A binder at this site on a bacterial YCII-related domain-containing protein has to cover hydrophobic and aromatic side chains while accommodating the charged ones among them. Burying the first kind is generally favorable, but burying the second costs hydration that a polar partner must repay.

The target sequence is: MAKAIKVSDLYSQPPGEFYLLYNLTMIIVLDRKITPEEFENAKEVYPDYIKTVVDTEKSVMAVGGEFHIDCEEALISQGSKLENLYGGGYRVSTKEVEYIAMSNFKPVLNKITYEVMDHEIRKKIYSLTKEYLEI

The starting binder is an antibody Fv: VH: QVKLQQSGAEFVKAGASVKLSCKTSGYIYPDFYVHWVKQSPGQGLEWIGEIDIIAEVTNYNQKFKGKATLTVDKSSSTAYMHLNSLTSEDSAVYYCTSMLGKYNSWGQGTTVTVSS VL: DIELTQSPLSLPVSLGDQASISCTSSQSFVSSNGKTRLHWYLQKPGQSPKLLIYTVSNRASGVPDRFSGSGSGTDFTLKISRVEAADLGIYFCSQYHKGLVTFGGGTKLEIK

Computed backbone of the complex, before any changes:
Amino acid sequence: MAKAIKVSDLYSQPPGEFYLLYNLTMIIVLDRKITPEEFENAKEVYPDYIKTVVDTEKSVMAVGGEFHIDCEEALISQGSKLENLYGGGYRVSTKEVEYIAMSNFKPVLNKITYEVMDHEIRKKIYSLTKEYLEI
Amino acid sequence: QVKLQQSGAEFVKAGASVKLSCKTSGYIYPDFYVHWVKQSPGQGLEWIGEIDIIAEVTNYNQKFKGKATLTVDKSSSTAYMHLNSLTSEDSAVYYCTSMLGKYNSWGQGTTVTVSS
Amino acid sequence: DIELTQSPLSLPVSLGDQASISCTSSQSFVSSNGKTRLHWYLQKPGQSPKLLIYTVSNRASGVPDRFSGSGSGTDFTLKISRVEAADLGIYFCSQYHKGLVTFGGGTKLEIK
Repeated sequence: MAKAIKVSDLYSQPPGEFYLLYNLTMIIVLDRKITPEEFENAKEVYPDYIKTVVDTEKSVMAVGGEFHIDCEEALISQGSKLENLYGGGYRVSTKEVEYIAMSNFKPVLNKITYEVMDHEIRKKIYSLTKEYLEI
Repeated sequence: QVKLQQSGAEFVKAGASVKLSCKTSGYIYPDFYVHWVKQSPGQGLEWIGEIDIIAEVTNYNQKFKGKATLTVDKSSSTAYMHLNSLTSEDSAVYYCTSMLGKYNSWGQGTTVTVSS
Repeated sequence: DIELTQSPLSLPVSLGDQASISCTSSQSFVSSNGKTRLHWYLQKPGQSPKLLIYTVSNRASGVPDRFSGSGSGTDFTLKISRVEAADLGIYFCSQYHKGLVTFGGGTKLEIK
């Protein structure tokens, strides 16, 4: 699981590992509005697009990184259940919420589309994404 | 199991444009990106860019910005690459590929030949 | 951007030899899930590249165990313990980090 690491937290590590930690991409787990610094970190891979995964039961979300599956794993590591997780995105320039991700296809859970189709789930995704990511 | 089927060879005059296609099939989980790679005769591989076939998010090699435009038709799972203002330096084999770890697969390549 | 430098550019061998190919990156790269996405491919004449090793050291399906990958930080190695005729061709390393890809310049494995 990717995590932001301060330089002071790296002091006790070997030089090679210290260098590697500076090159980590960050996934940020939110239960509140994102800070401006966190927002810039979430855009490291795609400047105009932030990958999102929302837990509709716990009202938390993971954002950023290269793949939706990494955001899913971050939430699962913090106690989220796979059945409550929905992938999407946020378009920075237009402030639009998107409800589509390859990771939404989970046939074992009877989820057979890439786009989230349930209207109530889409409303939860929209409200959480706007609340947490729009700055 | 990912399969990438590319469009046929292109024989075009300098100054023209061409649009290459890459039809994808097979289940991919997690995210799926189609990458485009150029190989000139007797040369190595140059990465052109990538597109997420579902989210339609792109990244480009800076050298190809303005030359290549990547698009997708989600309903047919087909990625496209448009190359504009062709010159003889654009004559090459162009591959599409999934590239990501054990799910890697390559298309068969599309040869583009640019004549004066 | 991350640059990959392969060496040697040409590696003449006799069948049965051990071969070693180096790929060095301009900086380390670790993705958000902790993996170093450094891959190795073999391209035979007239064919598309085919994956040999993914994520530094994992052999792709169907790749014989005489192929091995290793490395960390910025230095990566592909080894072939006993070269066969089917192994001849051009070897490329690649990296994927932050949505960007680079390839090494290639190493041609050929008969002396």

Numbering is sequential along each chain, with no antibody scheme. Binder positions are marked heavy-chain or light-chain, and residues without a chain label belong to the target. All structures here are predicted, and every binding outcome is computed from their interfaces, not measured.

At the start, the heavy-chain loops meet Y46, Y49, K51 and the stretch from I100 to M102. The light-chain loops reach L24, E44 and D70, and both chains contact E66 and F67. Each variant is compared with the baseline, the best design up to that point.

The first variant swaps I to V at heavy-chain position 54, in CDR-H2, and computed binding goes up. Valine packs against the same residues as isoleucine: I100, A101, M102 and Y114. It keeps the branched hydrophobic shape with one carbon fewer, which may fit this patch more comfortably. This variant becomes the baseline.

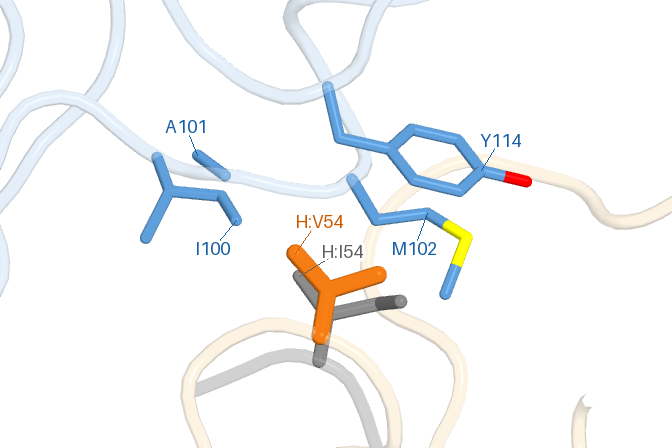
I to V at heavy-chain position 54, with the old side chain in gray, the new one in orange, and target residues I100, A101, M102 and Y114 in blue. Throughout, dashed lines are the polar contacts of just the one model drawn; the text follows the consensus of the predictions, so the two can differ.

With S to N at light-chain position 28, in CDR-L1, computed binding holds about level. Neither residue makes a lasting contact with the target, so exchanging one small polar group for another probably matters little. Serine stays.

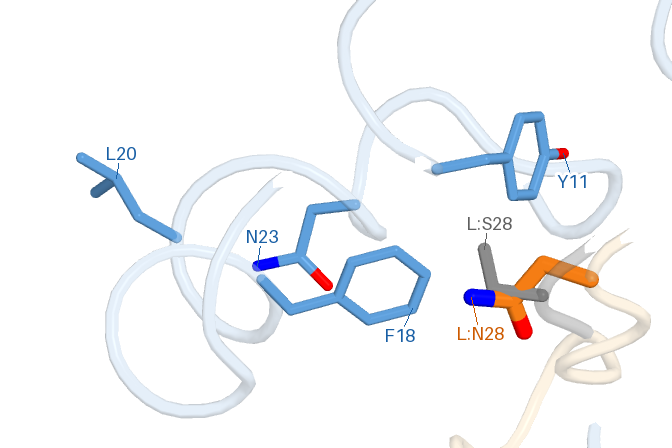
S to N at light-chain position 28, shown with Y11, F18, L20 and N23.

Swapping V to G at heavy-chain position 54 sends computed binding sharply down. The variant cannot be placed on the target with confidence. Glycine has no side chain to replace valine's packing on I100, A101, M102 and Y114, and it makes the backbone more flexible. The patch seems to accept the loss of one carbon but still need a hydrophobic group, so valine is kept.

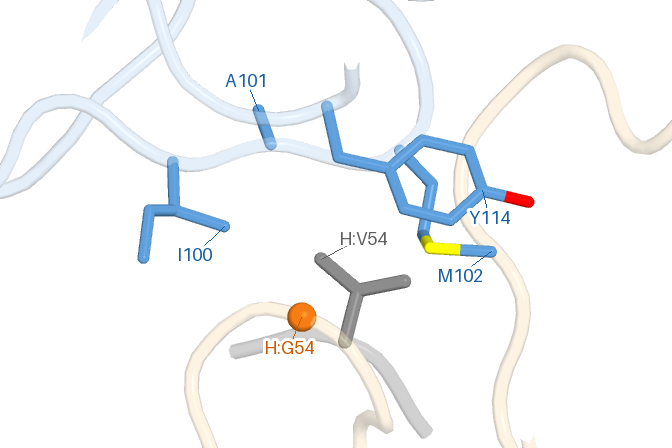
V to G at heavy-chain position 54, beside I100, A101, M102 and Y114.

The variant with S to M at light-chain position 31, in CDR-L1, is predicted to bind much worse. Serine only grazes E66, whereas methionine packs on M26 and the binder shifts. Light-chain S32 gains hydrogen bonds to E44 and light-chain N33 meets M26, but heavy-chain F32 leaves M102 and heavy-chain Y33 loses its hydrogen bonds to Y46 and K51. The longer side chain appears to gain local contacts at the expense of the other chain's, and it is dropped.

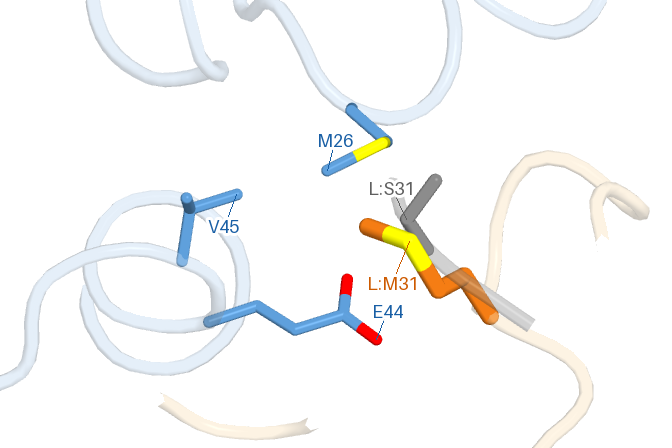
S to M at light-chain position 31, near M26, E44 and V45, with the old binder laid onto the new pose.

Computed binding goes far down with K to T at light-chain position 98, in CDR-L3. Lysine forms a salt bridge with E44 and hydrogen-bonds to E66 through its own backbone, while the threonine variant has no reliable pose. A short, neutral side chain cannot replace that charge pair, which is the likely cost. Lysine remains.

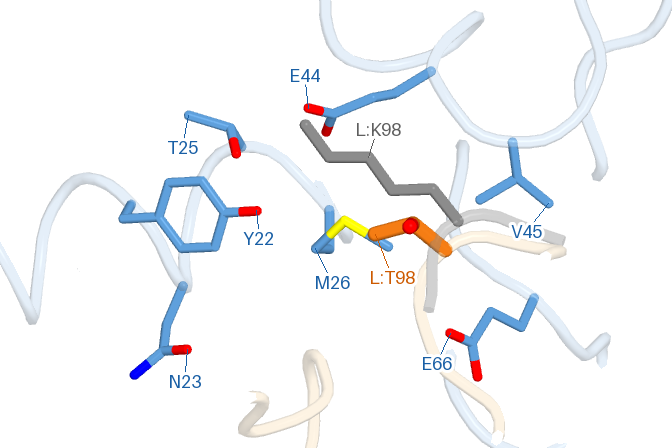
K to T at light-chain position 98, with neighbors including N23, E44, V45 and E66.

After D to S at heavy-chain position 31, in CDR-H1, the design is predicted to bind worse. Aspartate packs on F67 and H68 and hydrogen-bonds to the H68 side chain and the backbones of H68 and I69. Serine keeps only the F67 packing, presumably because its lone hydroxyl cannot stand in for a carboxylate. A new backbone hydrogen bond from light-chain S32 to E66 does not make up the difference, and aspartate is retained.

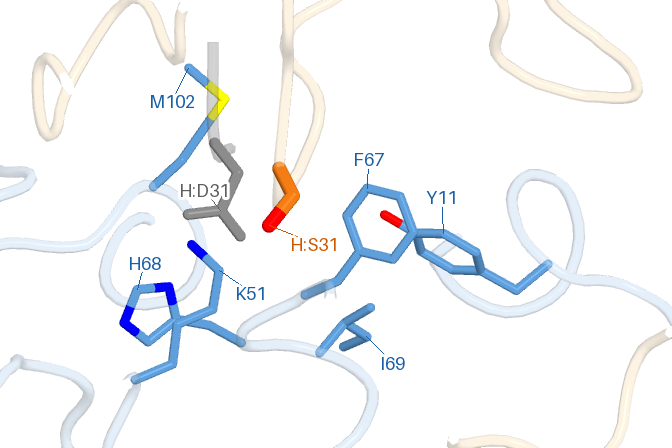
D to S at heavy-chain position 31, with F67, H68 and I69 among the residues drawn.

Replacing G with M at light-chain position 99, in CDR-L3, makes computed binding go down steeply. Glycine lies just within reach of V45 and E66, and with methionine no dependable pose emerges. There may be no room for a long side chain, or the loop may need a backbone shape that glycine adopts easily. The baseline is unchanged.

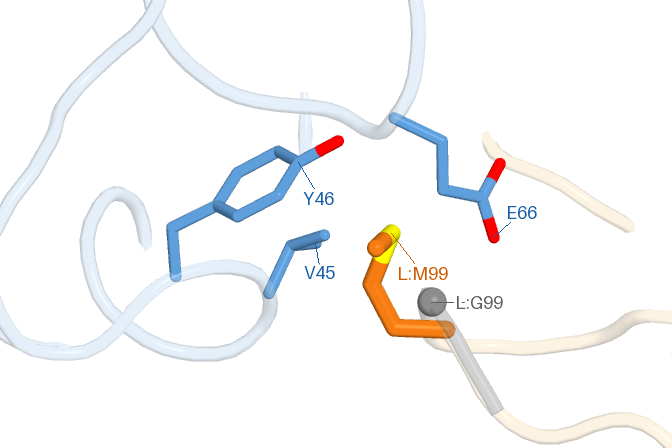
G to M at light-chain position 99, next to V45, Y46 and E66.

A to I at heavy-chain position 55, in CDR-H2, gives a variant that is predicted to bind worse. Isoleucine preserves alanine's backbone hydrogen bond to R91 and adds packing on Y49 and I100, while heavy-chain D31 gains a salt bridge with K51. However, heavy-chain V54 loses its contact with A101. The extra bulk may unseat that neighbor, although the contacts alone do not clearly explain the decline. Alanine stays.

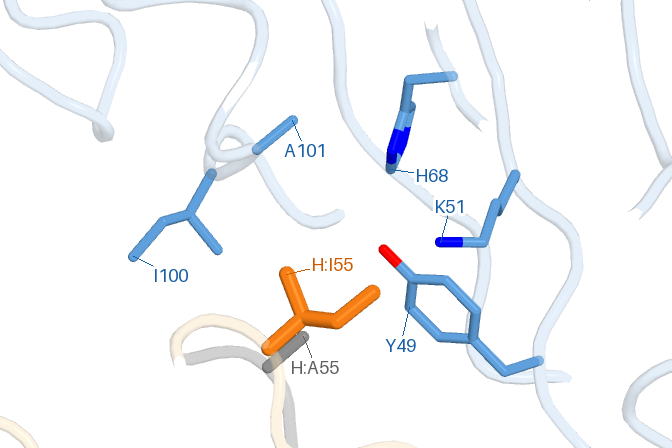
A to I at heavy-chain position 55, shown with Y49, K51, H68, I100 and A101.

When the swap is Y to T at heavy-chain position 29, in CDR-H1, computed binding goes up. Although this tyrosine contacts I69, E72 and S103 in the starting design, in the current baseline it merely brushes M102, as does threonine. Elsewhere, heavy-chain L100 gains packing on F67. Removing a large, underused ring may let the loops settle, but the local contacts give no direct explanation. Threonine joins the baseline.

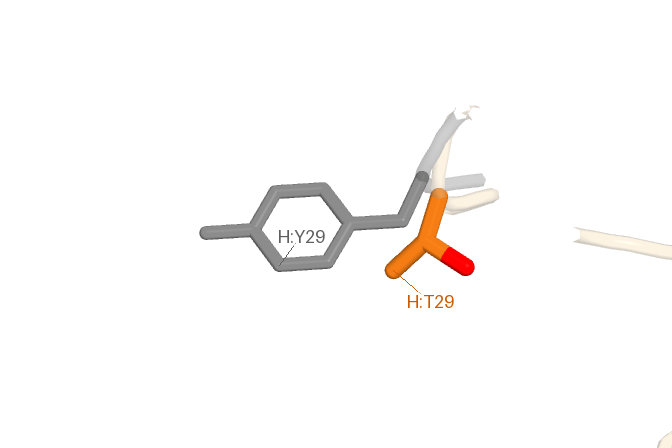
Y to T at heavy-chain position 29, with no target residue near enough to draw.

The design carrying Y to H at heavy-chain position 33, also in CDR-H1, is predicted to bind better. Tyrosine packs on Y46 and F67 and hydrogen-bonds to Y46, K51 and the E66 backbone. Histidine keeps just the K51 hydrogen bond and the F67 packing. A smaller ring that serves both a polar and an aromatic partner may fit more easily, even with fewer contacts. This swap is carried forward too.

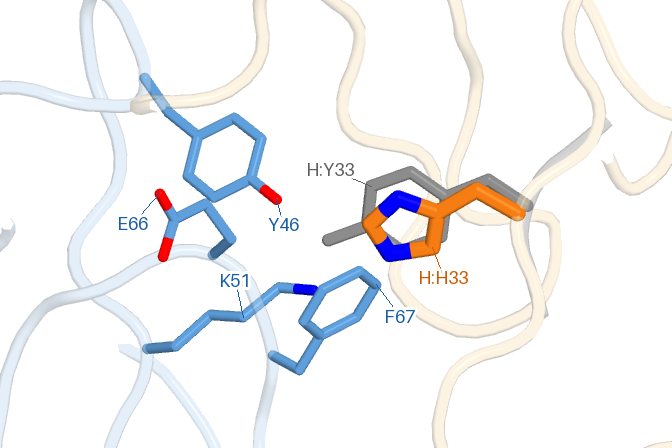
Y to H at heavy-chain position 33, among Y46, K51, E66 and F67.

With G to Y at light-chain position 99, computed binding goes down by a large margin. Where glycine skims V45 and E66, tyrosine packs on E44 and V45 and hydrogen-bonds to the E44 backbone. The binder moves, however, and heavy-chain I28 comes off M102. Taken with the methionine result, this suggests that the pose cannot accommodate bulk here. Glycine is kept.

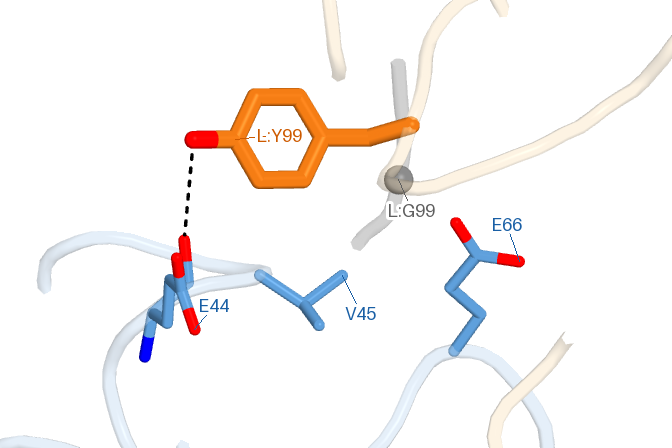
G to Y at light-chain position 99, beside E44, V45 and E66.

On the updated baseline, S to N at light-chain position 28 again leaves computed binding essentially unchanged. Serine now has a glancing contact with N23, and asparagine has no stable partner. The position appears peripheral, and the swap is not adopted.

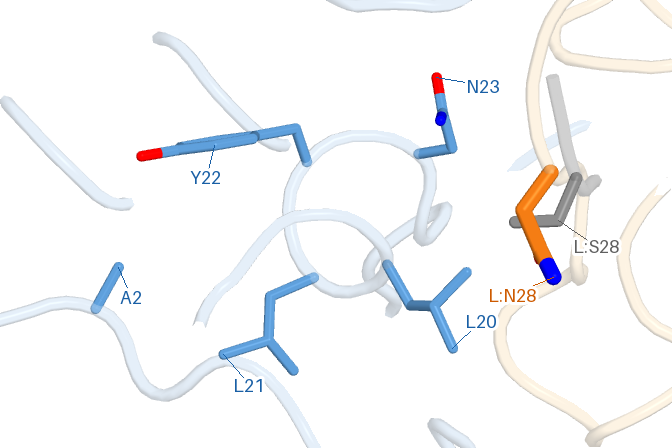
S to N at light-chain position 28, shown with A2 and the stretch from L20 to N23.

The variant with D to T at heavy-chain position 52, in CDR-H2, is predicted to bind far worse. Aspartate makes a salt bridge with K51, and with threonine the binder's placement becomes uncertain. Covering that lysine without a countercharge is a plausible cause, so aspartate stays.

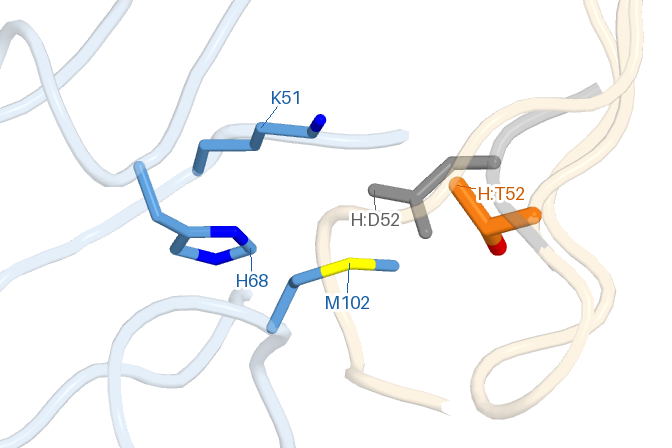
D to T at heavy-chain position 52, near K51, H68 and M102, with the variant laid onto the earlier design's pose.

S to A at light-chain position 32, in CDR-L1, makes little difference to computed binding. Serine packs on I27 and shares a backbone-to-backbone hydrogen bond with T25. Alanine packs on M26 and I27, and its backbone bonds to E66 instead. The hydroxyl seems dispensable, but removing it brings no clear gain, and the baseline stands.

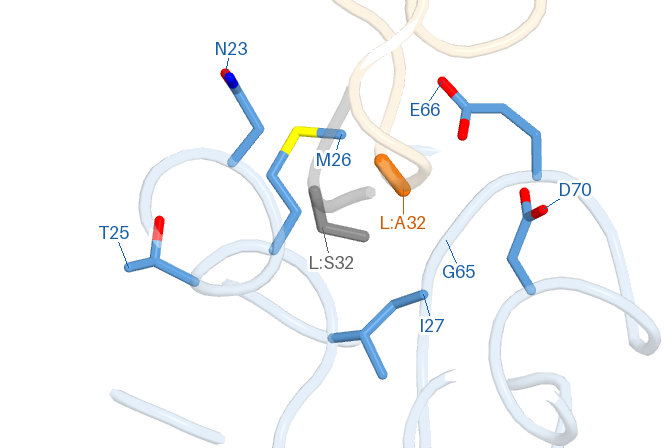
S to A at light-chain position 32, with surroundings including T25, M26, I27 and E66.

Computed binding is about the same after V to W at light-chain position 30, in CDR-L1. Tryptophan keeps valine's packing on L24 and reaches L21, but the backbone hydrogen bond with T25 disappears. Light-chain N33 and light-chain R37 also lose their polar links to D70, and the latter comes off F67. The added hydrophobic contact may roughly offset these losses. Valine is retained.

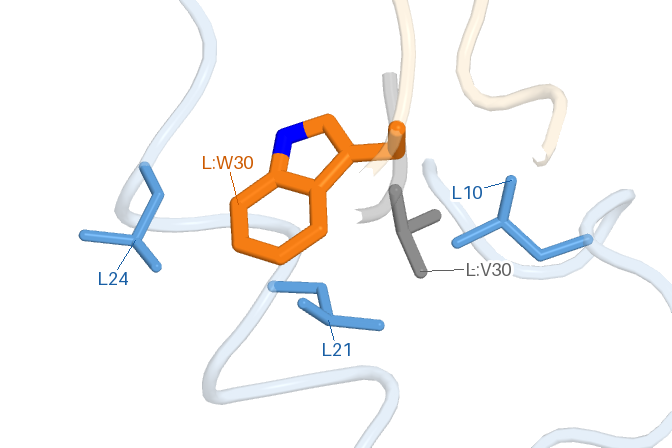
V to W at light-chain position 30, near L10, L21 and L24, with the old binder laid onto the new pose.

Swapping T to S at heavy-chain position 29 leaves computed binding steady. Both residues make only marginal contact with M102, so threonine's methyl group probably contributes little. Threonine stays in the baseline.

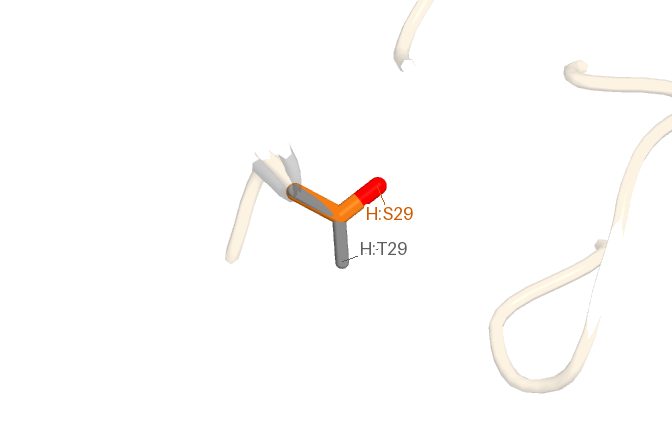
T to S at heavy-chain position 29, where no target residue lies close enough to be drawn.

The best design overall carries three heavy-chain swaps: Y to T at position 29, Y to H at position 33 and I to V at position 54. It has a confidently modelled interface and is predicted to bind much better than the starting design.

Its sequence is: VH: QVKLQQSGAEFVKAGASVKLSCKTSGYITPDFHVHWVKQSPGQGLEWIGEIDIVAEVTNYNQKFKGKATLTVDKSSSTAYMHLNSLTSEDSAVYYCTSMLGKYNSWGQGTTVTVSS VL: DIELTQSPLSLPVSLGDQASISCTSSQSFVSSNGKTRLHWYLQKPGQSPKLLIYTVSNRASGVPDRFSGSGSGTDFTLKISRVEAADLGIYFCSQYHKGLVTFGGGTKLEIK

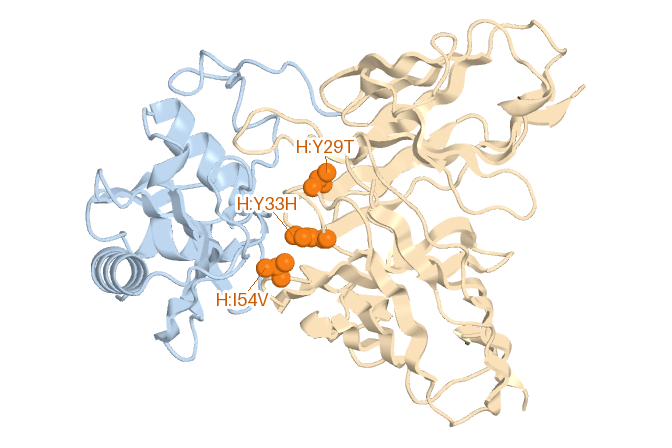
The whole final complex, with the target in pale blue, the binder in pale orange and side chains that differ from the start as orange spheres.

For this target, the predictions favor paired charges and compact packing. Heavy-chain position 52 needs an acid facing K51, and light-chain position 98 needs a long basic side chain for E44. Heavy-chain position 54 wants a small branched hydrophobe against I100, A101, M102 and Y114. Histidine suits heavy-chain position 33, between K51 and F67, and aspartate is preferred to serine at heavy-chain position 31, beside F67. Heavy-chain position 29 favors a small polar residue, while light-chain positions 28, 30 and 32 tolerate the swaps tried.

The predictions argue against breaking either charge pair, removing the side chain at heavy-chain position 54, or adding bulk at heavy-chain position 55 and light-chain positions 31 and 99. A new contact counts for little in these models if it disturbs how the two chains sit together on the target.